Mutating a helical minibinder against the copper chaperone CopZ

The target is the bacterial copper chaperone CopZ: MKTYKNILYTMLLIALPVLANAQKQDKSIVTCEFTVQGVCEMCEERIEEAALIKGVKMVEWDNATGVLKAVYRQDKISEKEIHEAIAAAGHTTDQVQASEESYSKLPKCCAYNDGVHKH

The starting binder has 94 residues: NKKARLMRLLKRAAARMPPTKHATQRMYRKKIKAQAKDPKLQEKMNMFIVELHEIVDNAKGEEQFDAMVEQLADYVLEQLQDEKDLELFMKVLQ

Folding the sequences together gives this model.
């Protein structure tokens, strides 16, 4: 029970020195979860790479559930911008639809709308 | 003694760190899963690696790098008070 409180306190302590040296980020690190359309391990790499924009500290997309978890600095980036970066790579999220152009550039194994995965 | 060893391992890992955050996170996610089965321990270790990568990216000069690594080592020792957990993380860093 007390372990998560100690983690939060200690993460704040580490973030203070990092902020002093890296200048500033330890006050608002948050986690979000949302769904992203994709079907394979290659999609996992594409989705995670697209999501790791400036301000995002860590990301993991689970191809079994379609759920992406991101840890990010809300003082630098919004959840919406993470959605938009993923959609720009061709992967529709639950908030932002990928354009037809970006979707059309996906590798064949990532083409979640072309019927390959529903069978 | 264990802090000094942990700092040595952290510095060695930093020197070998992949150039991108994504490559680092994917490499260490695999190494962490190989050493630890507890999801909460896995999450802590992954965050330690994220912080180490940020030290590599942001430290200006050797003095600042050493100071930031020491603070991370102190944090790791506070979070991994079970000697078994610390030893698993040290294996991840090797």
């Amino acid at each position: 029970m007390k372990t998560y409180k100690n983690i939060l306190y200690t993460m704040l302590l580490i973030a203070l020195p990092v902020l002093a040296n890296a200048q500033k980020q330890d006050k608002s690190i948050v986690t979000c979860e949302f769904t992203v359309q994709g079907v394979c391990e290659m999609c996992e790499e594409r989705i995670e790479e697209a999501a790791l924009i400036k301000g995002v500290k860590m990301v993991e997309w689970d191809n079994a559930t379609g759920v992406l978890k991101a840890v990010y600095r809300q003082d630098k980036i919004s959840e919406k911008e993470i959605h938009e970066a993923i959609a720009a790579a061709g992967h529709t999220t639950d908030q932002v639809q990928a354009s037809e152009e970006s979707y059309s550039k996906l590798p064949k194994c990532c083409a979640y709308n072309d019927g390959v995965h529903k069978h | 003694n264990k802090k000094a060893r942990l700092m040595r391992l952290l510095k060695r890992a930093a020197a070998r760190m992949p150039p991108t955050k994504h490559a680092t996170q994917r490499m260490y996610r695999k190494k962490i899963k190989a050493q630890a089965k507890d999801p909460k321990l896995q999450e802590k270790m992954n965050m330690f690696i994220v912080e180490l990568h940020e030290i590599v990216d942001n430290a200006k000069g050797e003095e600042q790098f050493d100071a930031m690594v020491e603070q991370l080592a102190d944090y790791v020792l506070e979070q991994l008070q079970d000697e078994k957990d610390l030893e698993l993380f040290m294996k991840v860093l090797q």

The site combines an acidic helix (Glu44, Glu45, Glu48 and Glu49), a loop carrying Leu52 and Val56, and a strand running from Lys57 to Glu60. From the binder's second helix, His22, Arg26 and Arg29 meet the acidic helix, while Lys21, Gln25 and Arg29 hydrogen-bond to the backbone of the loop and strand. From its third helix, Asn46, Met47 and Val50 gather around target Met58, and Glu51 and Glu54 pair with target Lys57.

All structures and outcomes here are computed, and none has been confirmed by experiment. Each variant is made from, and compared with, the best design so far, which I call the template.

1. With glutamate 43 to aspartate, the binder is predicted to hold the target about as tightly as the template does. Glu43, in the third helix, has no stable partner, whereas the shorter Asp43 forms a salt bridge with target Lys69. The binder also shifts, and its Met68 leaves target Val18, so gain and loss may cancel. The mutation is not kept.

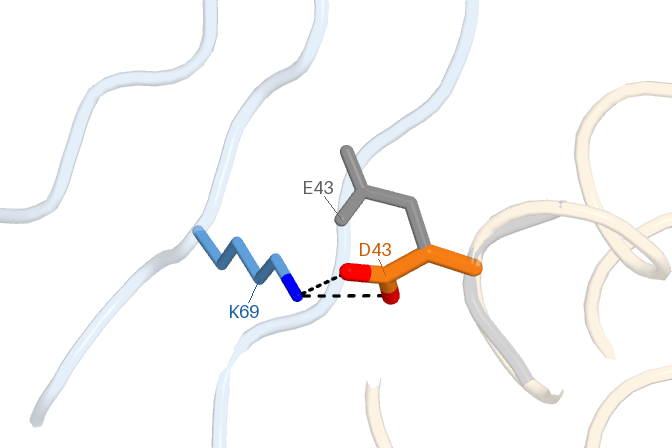
Glutamate 43 to aspartate near target Lys69, with the old binder overlaid on the new pose, the old side chain in gray, the new one in orange and the target residue in blue. Only one of the repeated predictions is pictured each time, with dashes for its possible hydrogen bonds; the discussion ignores those that don't recur across predictions.

2. The arginine 29 to lysine variant is predicted to bind less tightly. Arg29 forms salt bridges with target Glu44 and Glu48, hydrogen-bonds to the Val59 backbone and rests against Glu60. With lysine, the binder cannot be placed reliably. The charge is unchanged, so the likely loss is arginine's broad guanidinium group, which can serve several partners at once. Arg29 stays.

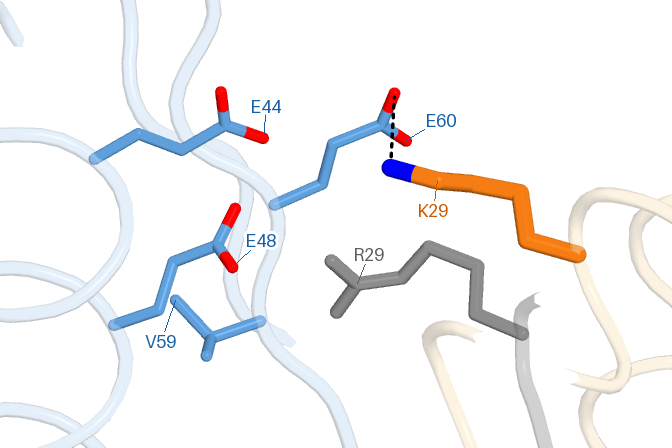
Arginine 29 to lysine, with target Glu44, Glu48, Val59 and Glu60.

3. Computed against the template, glutamate 43 to aspartate together with asparagine 46 to methionine comes out positive for binding. Asp43 pairs with target Lys69 and touches Met58, and Met46 takes over asparagine's contact with Met58. As the pose shifts, binder Arg29 loses its bridges to Glu44 and Glu48, and Val50 leaves Met58. A flexible, nonpolar side chain plausibly suits the target's methionine better than an amide does. Asp43 alone was neutral, which points to Met46, but it may need Asp43 beside it. This variant becomes the template.

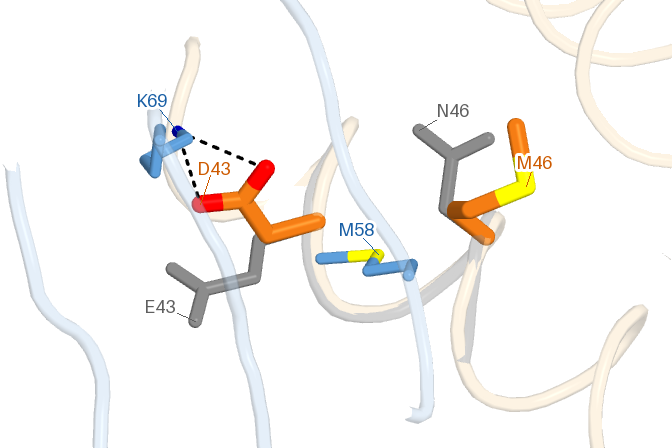
Glutamate 43 to aspartate and asparagine 46 to methionine, with target Met58 and Lys69 and the old binder overlaid on the new pose.

4. Glutamate 78 to aspartate, in the binder's fourth helix, has a neutral influence on predicted binding. Neither side chain makes a lasting contact with the target, which probably explains the tolerance. Elsewhere, binder Gln25 picks up target Leu52 and binder His22 loses its hydrogen bond to Glu48. The template is unchanged.

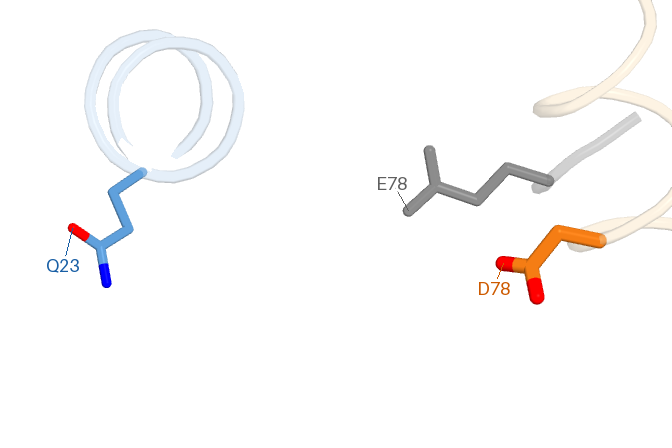
Glutamate 78 to aspartate, with target Gln23.

5. Modelled binding under glutamine 25 to tyrosine is severely impaired. Binder Gln25 lies against target Met58 and hydrogen-bonds to the backbone of Lys57 and Val59. An amide can both donate and accept hydrogen bonds, which suits an exposed strand backbone. The variant yields no dependable complex, but I would infer that the bulky ring cannot reproduce that geometry. Gln25 stays.

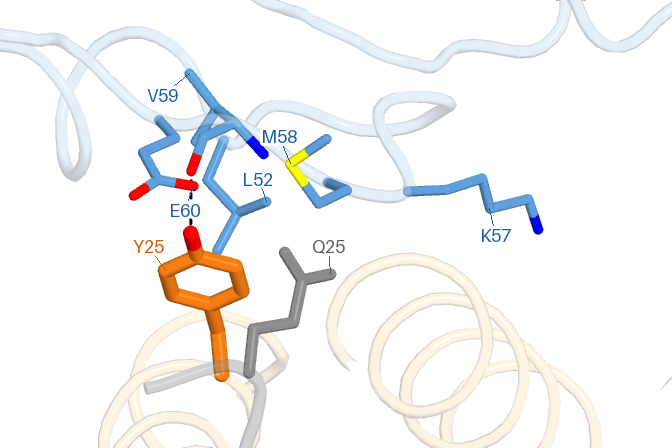
Glutamine 25 to tyrosine, with target Leu52 and Lys57 through Glu60.

6. With arginine 29 to tyrosine, the binder is expected to hold the target far more loosely. In this template, Arg29 bonds to the target's Val59 backbone and both packs and pairs with Glu60. Tyrosine removes the charge and leaves the docking uncertain. Since lysine also fared worse, the position seems to need arginine's shape as well as its charge. The variant is dropped.

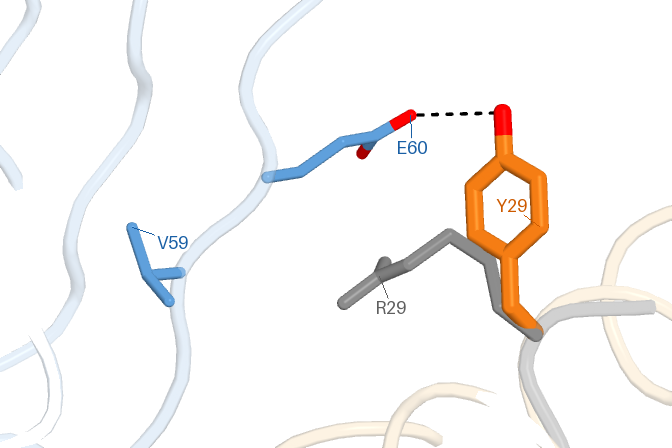
Arginine 29 to tyrosine, with target Val59 and Glu60.

7. The lysine 33 to alanine variant is predicted to bind less tightly. Lys33, one turn along from Arg29, forms a salt bridge with target Glu60, and alanine offers nothing in its place. Binder Arg29 also switches its bridge from Glu60 to Glu48, while Gln25 gains contact with target Leu52. Those gains apparently do not make up for Glu60 losing both charged partners, so Lys33 stays.

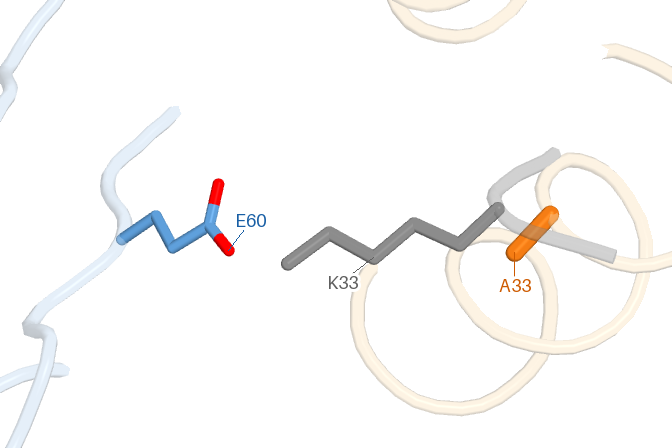
Lysine 33 to alanine, with target Glu60.

8. The computed outcome of glutamate 51 to alanine plus glutamate 54 to phenylalanine is strongly negative for binding. Both glutamates form salt bridges with target Lys57, and the variant has no trustworthy bound arrangement. Removing the negative charge around that lysine is the likely cause, although the cost cannot be divided between the two mutations. Neither is kept.

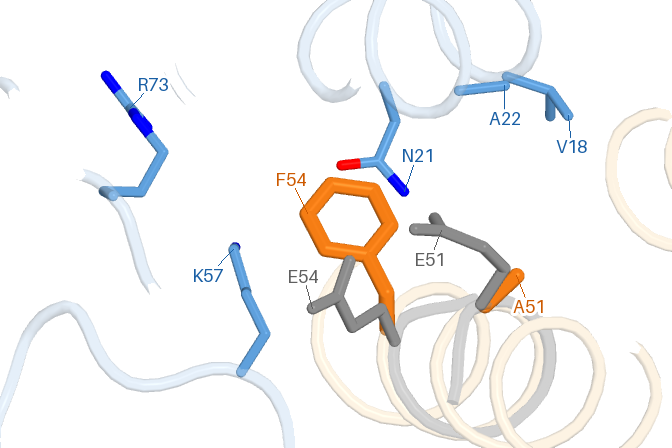
Glutamate 51 to alanine and glutamate 54 to phenylalanine, with target Val18, Asn21, Ala22, Lys57 and Arg73.

9. Arginine 26 to asparagine, within the binding face of the second helix, disfavors predicted binding. In the template, Arg26 bridges to target Glu41 and Glu48. Asn26 only grazes Glu48, and the binder shifts. A short, neutral side chain probably lacks both the reach and the charge for this acidic patch. Arg26 stays.

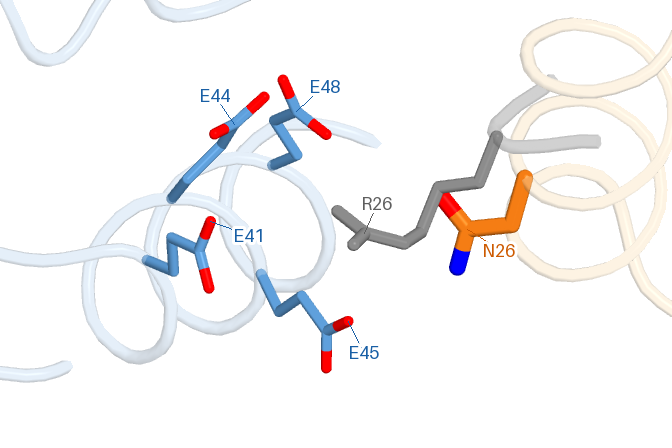
Arginine 26 to asparagine, with target Glu41, Glu44, Glu45 and Glu48.

10. Predicted binding under tyrosine 75 to leucine is preserved. Tyr75, in the fourth helix, just brushes the target's Ala22 and Gln25, and leucine makes no persistent contact. The pose moves, but those light touches appear to contribute little. The template keeps tyrosine.

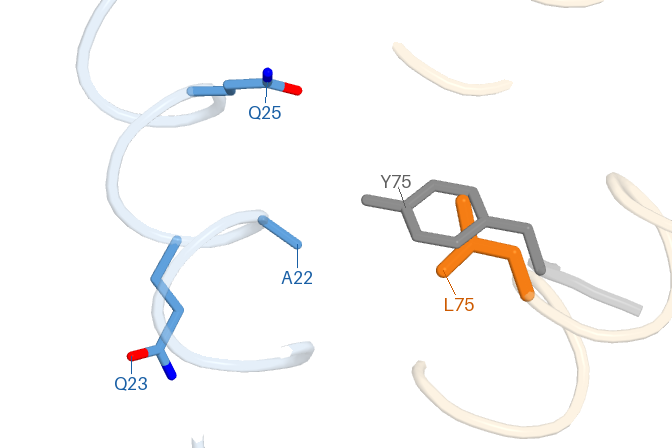
Tyrosine 75 to leucine, with target Ala22, Gln23 and Gln25.

11. With glutamate 51 to phenylalanine, the binder is predicted to hold the target more loosely. An uncharged ring cannot replace the salt bridge from Glu51 to target Lys57, and the modelled complex is too uncertain to show new contacts. Binder Glu54 is still present, which suggests that one acid is not enough, though the ring's bulk could also be at fault. Glu51 stays.

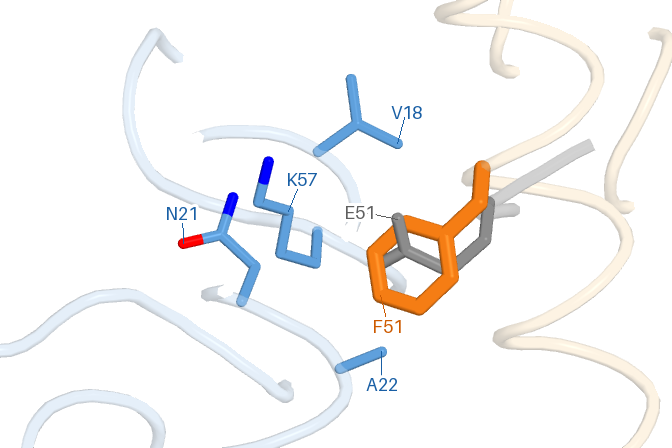
Glutamate 51 to phenylalanine, with target Val18, Asn21, Ala22 and Lys57.

12. The variant combining histidine 22 to serine with methionine 90 to glutamate is expected to bind about as tightly as the template. His22 lies across target Glu45, Glu48, Glu49 and Leu52 and hydrogen-bonds to Glu48, while serine touches only Glu49. Position 90, in the fifth helix, has no regular partner in either form. The binder shifts and its Gln25 gains Leu52, which may compensate, or histidine may be worth less than its contacts suggest. Neither mutation is carried forward.

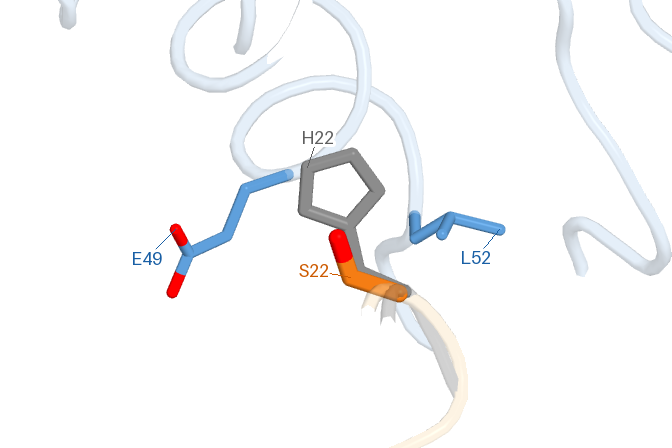
Histidine 22 to serine, with target Glu49 and Leu52 and the old binder overlaid on the new pose.

13. Computed against the template, lysine 21 to arginine is positive for binding. Lys21 hydrogen-bonds to the backbone of target Val56 and leans on Lys57. Arg21 bonds to the backbone of both Val56 and Leu52 and packs against Leu52, as binder Gln25 now does too. Guanidinium has several hydrogen-bond donors, which probably lets it span the loop's carbonyls better than a single amine. This is the new template.

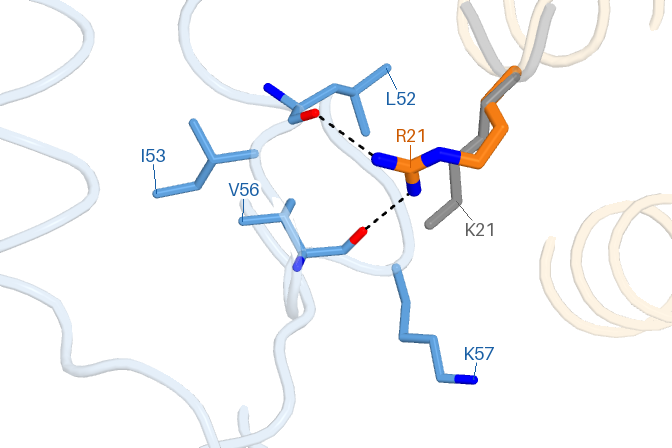
Lysine 21 to arginine, with target Leu52, Ile53, Val56 and Lys57.

14. Glutamine 35 to tyrosine, farther along the second helix, has a neutral influence on modelled binding. The pose shifts, but neither residue engages the target, so the ring presumably has nothing to pack against. The template stays as it is.

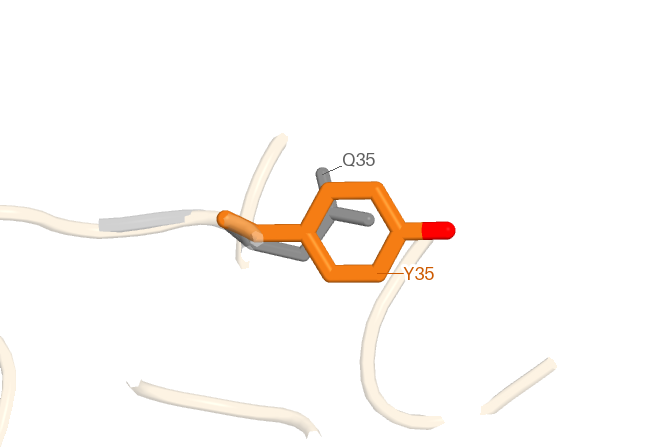
Glutamine 35 to tyrosine, with the old binder overlaid on the new pose and no target residue close enough to draw.

15. Predicted binding under glutamine 42 to arginine is preserved. Neither side chain finds a steady partner from this spot on the third helix. Elsewhere, binder Arg21 gains a hydrogen bond to the backbone of target Ile53, and binder Gln25 loses its packing against Met58. Extra positive charge seems of little use without an acid to pair with, and the mutation is not kept.

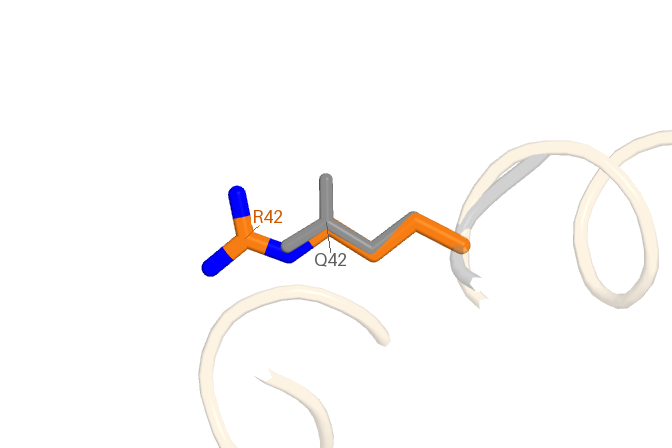
Glutamine 42 to arginine, with the old binder overlaid on the new pose and no target residue near enough to show.

16. With histidine 22 to valine, the binder is predicted to hold the target more tightly. Valine keeps the packing against target Glu48, Glu49 and Leu52, but gives up Glu45 and the hydrogen bond to Glu48. A compact nonpolar group may fit better against leucine and the carbon stems of the glutamates. That would also agree with the serine-containing variant, where a small polar residue brought no gain. Val22 joins the template.

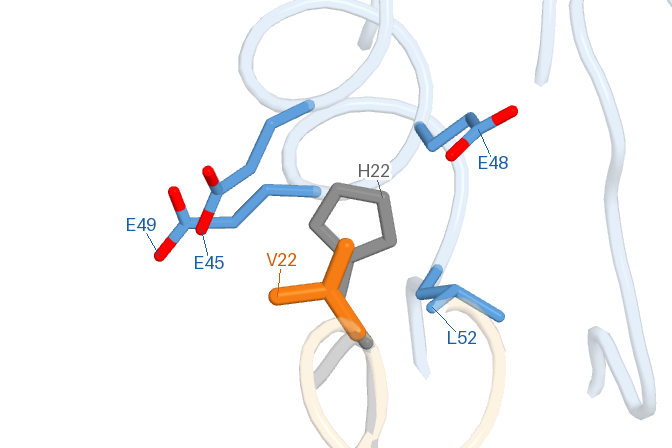
Histidine 22 to valine, with target Glu45, Glu48, Glu49 and Leu52 and the old binder overlaid on the new pose.

17. The methionine 46 to leucine variant is predicted to bind about as tightly as the template. Both residues sit against target Met58. Binder Val50 regains contact with Met58, while Arg29 loses a salt bridge it makes to target Glu48 in this template. Nonpolar character seems to matter more here than exact shape. Met46 is retained.

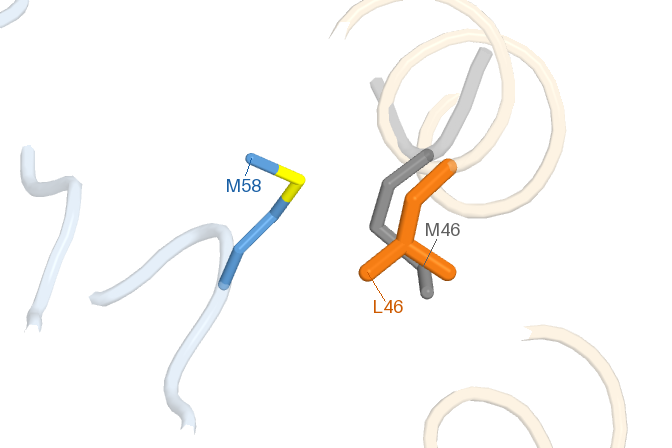
Methionine 46 to leucine, with target Met58.

The best design overall is variant 16: NKKARLMRLLKRAAARMPPTRVATQRMYRKKIKAQAKDPKLQDKMMMFIVELHEIVDNAKGEEQFDAMVEQLADYVLEQLQDEKDLELFMKVLQ

It carries lysine 21 to arginine, histidine 22 to valine, glutamate 43 to aspartate and asparagine 46 to methionine. Its predicted binding is far better than that of the starting design, and its interface is modelled with confidence.

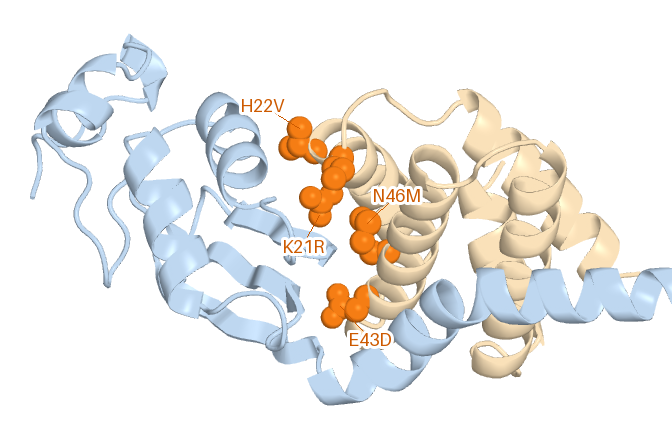
The whole final complex, with the target in pale blue, the binder in pale orange and the side chains that differ from the start as orange spheres.

So what does CopZ want from a binder? On the second helix, the predictions favor side chains that hydrogen-bond to the target's backbone: arginine at 21 for the loop, and glutamine at 25 and arginine at 29 for the strand. They also favor long, positive side chains at 26, 29 and 33 facing target Glu44, Glu48 and Glu60, and a compact nonpolar residue such as valine at 22, beside target Leu52.

On the third helix, they favor methionine or leucine at 46, which joins binder Met47 against target Met58, and glutamates at 51 and 54 for target Lys57. Aspartate at 43 pairs with target Lys69, although a gain appears only together with the change at 46. The substitutions tried at 35, 42, 75 and 78 make little difference. The predictions argue against aromatic rings in place of the polar contacts at 25, 29 and 51, against short neutral residues at 26 and 33, against stripping the acids around Lys57, and against treating lysine as a stand-in for arginine at 29.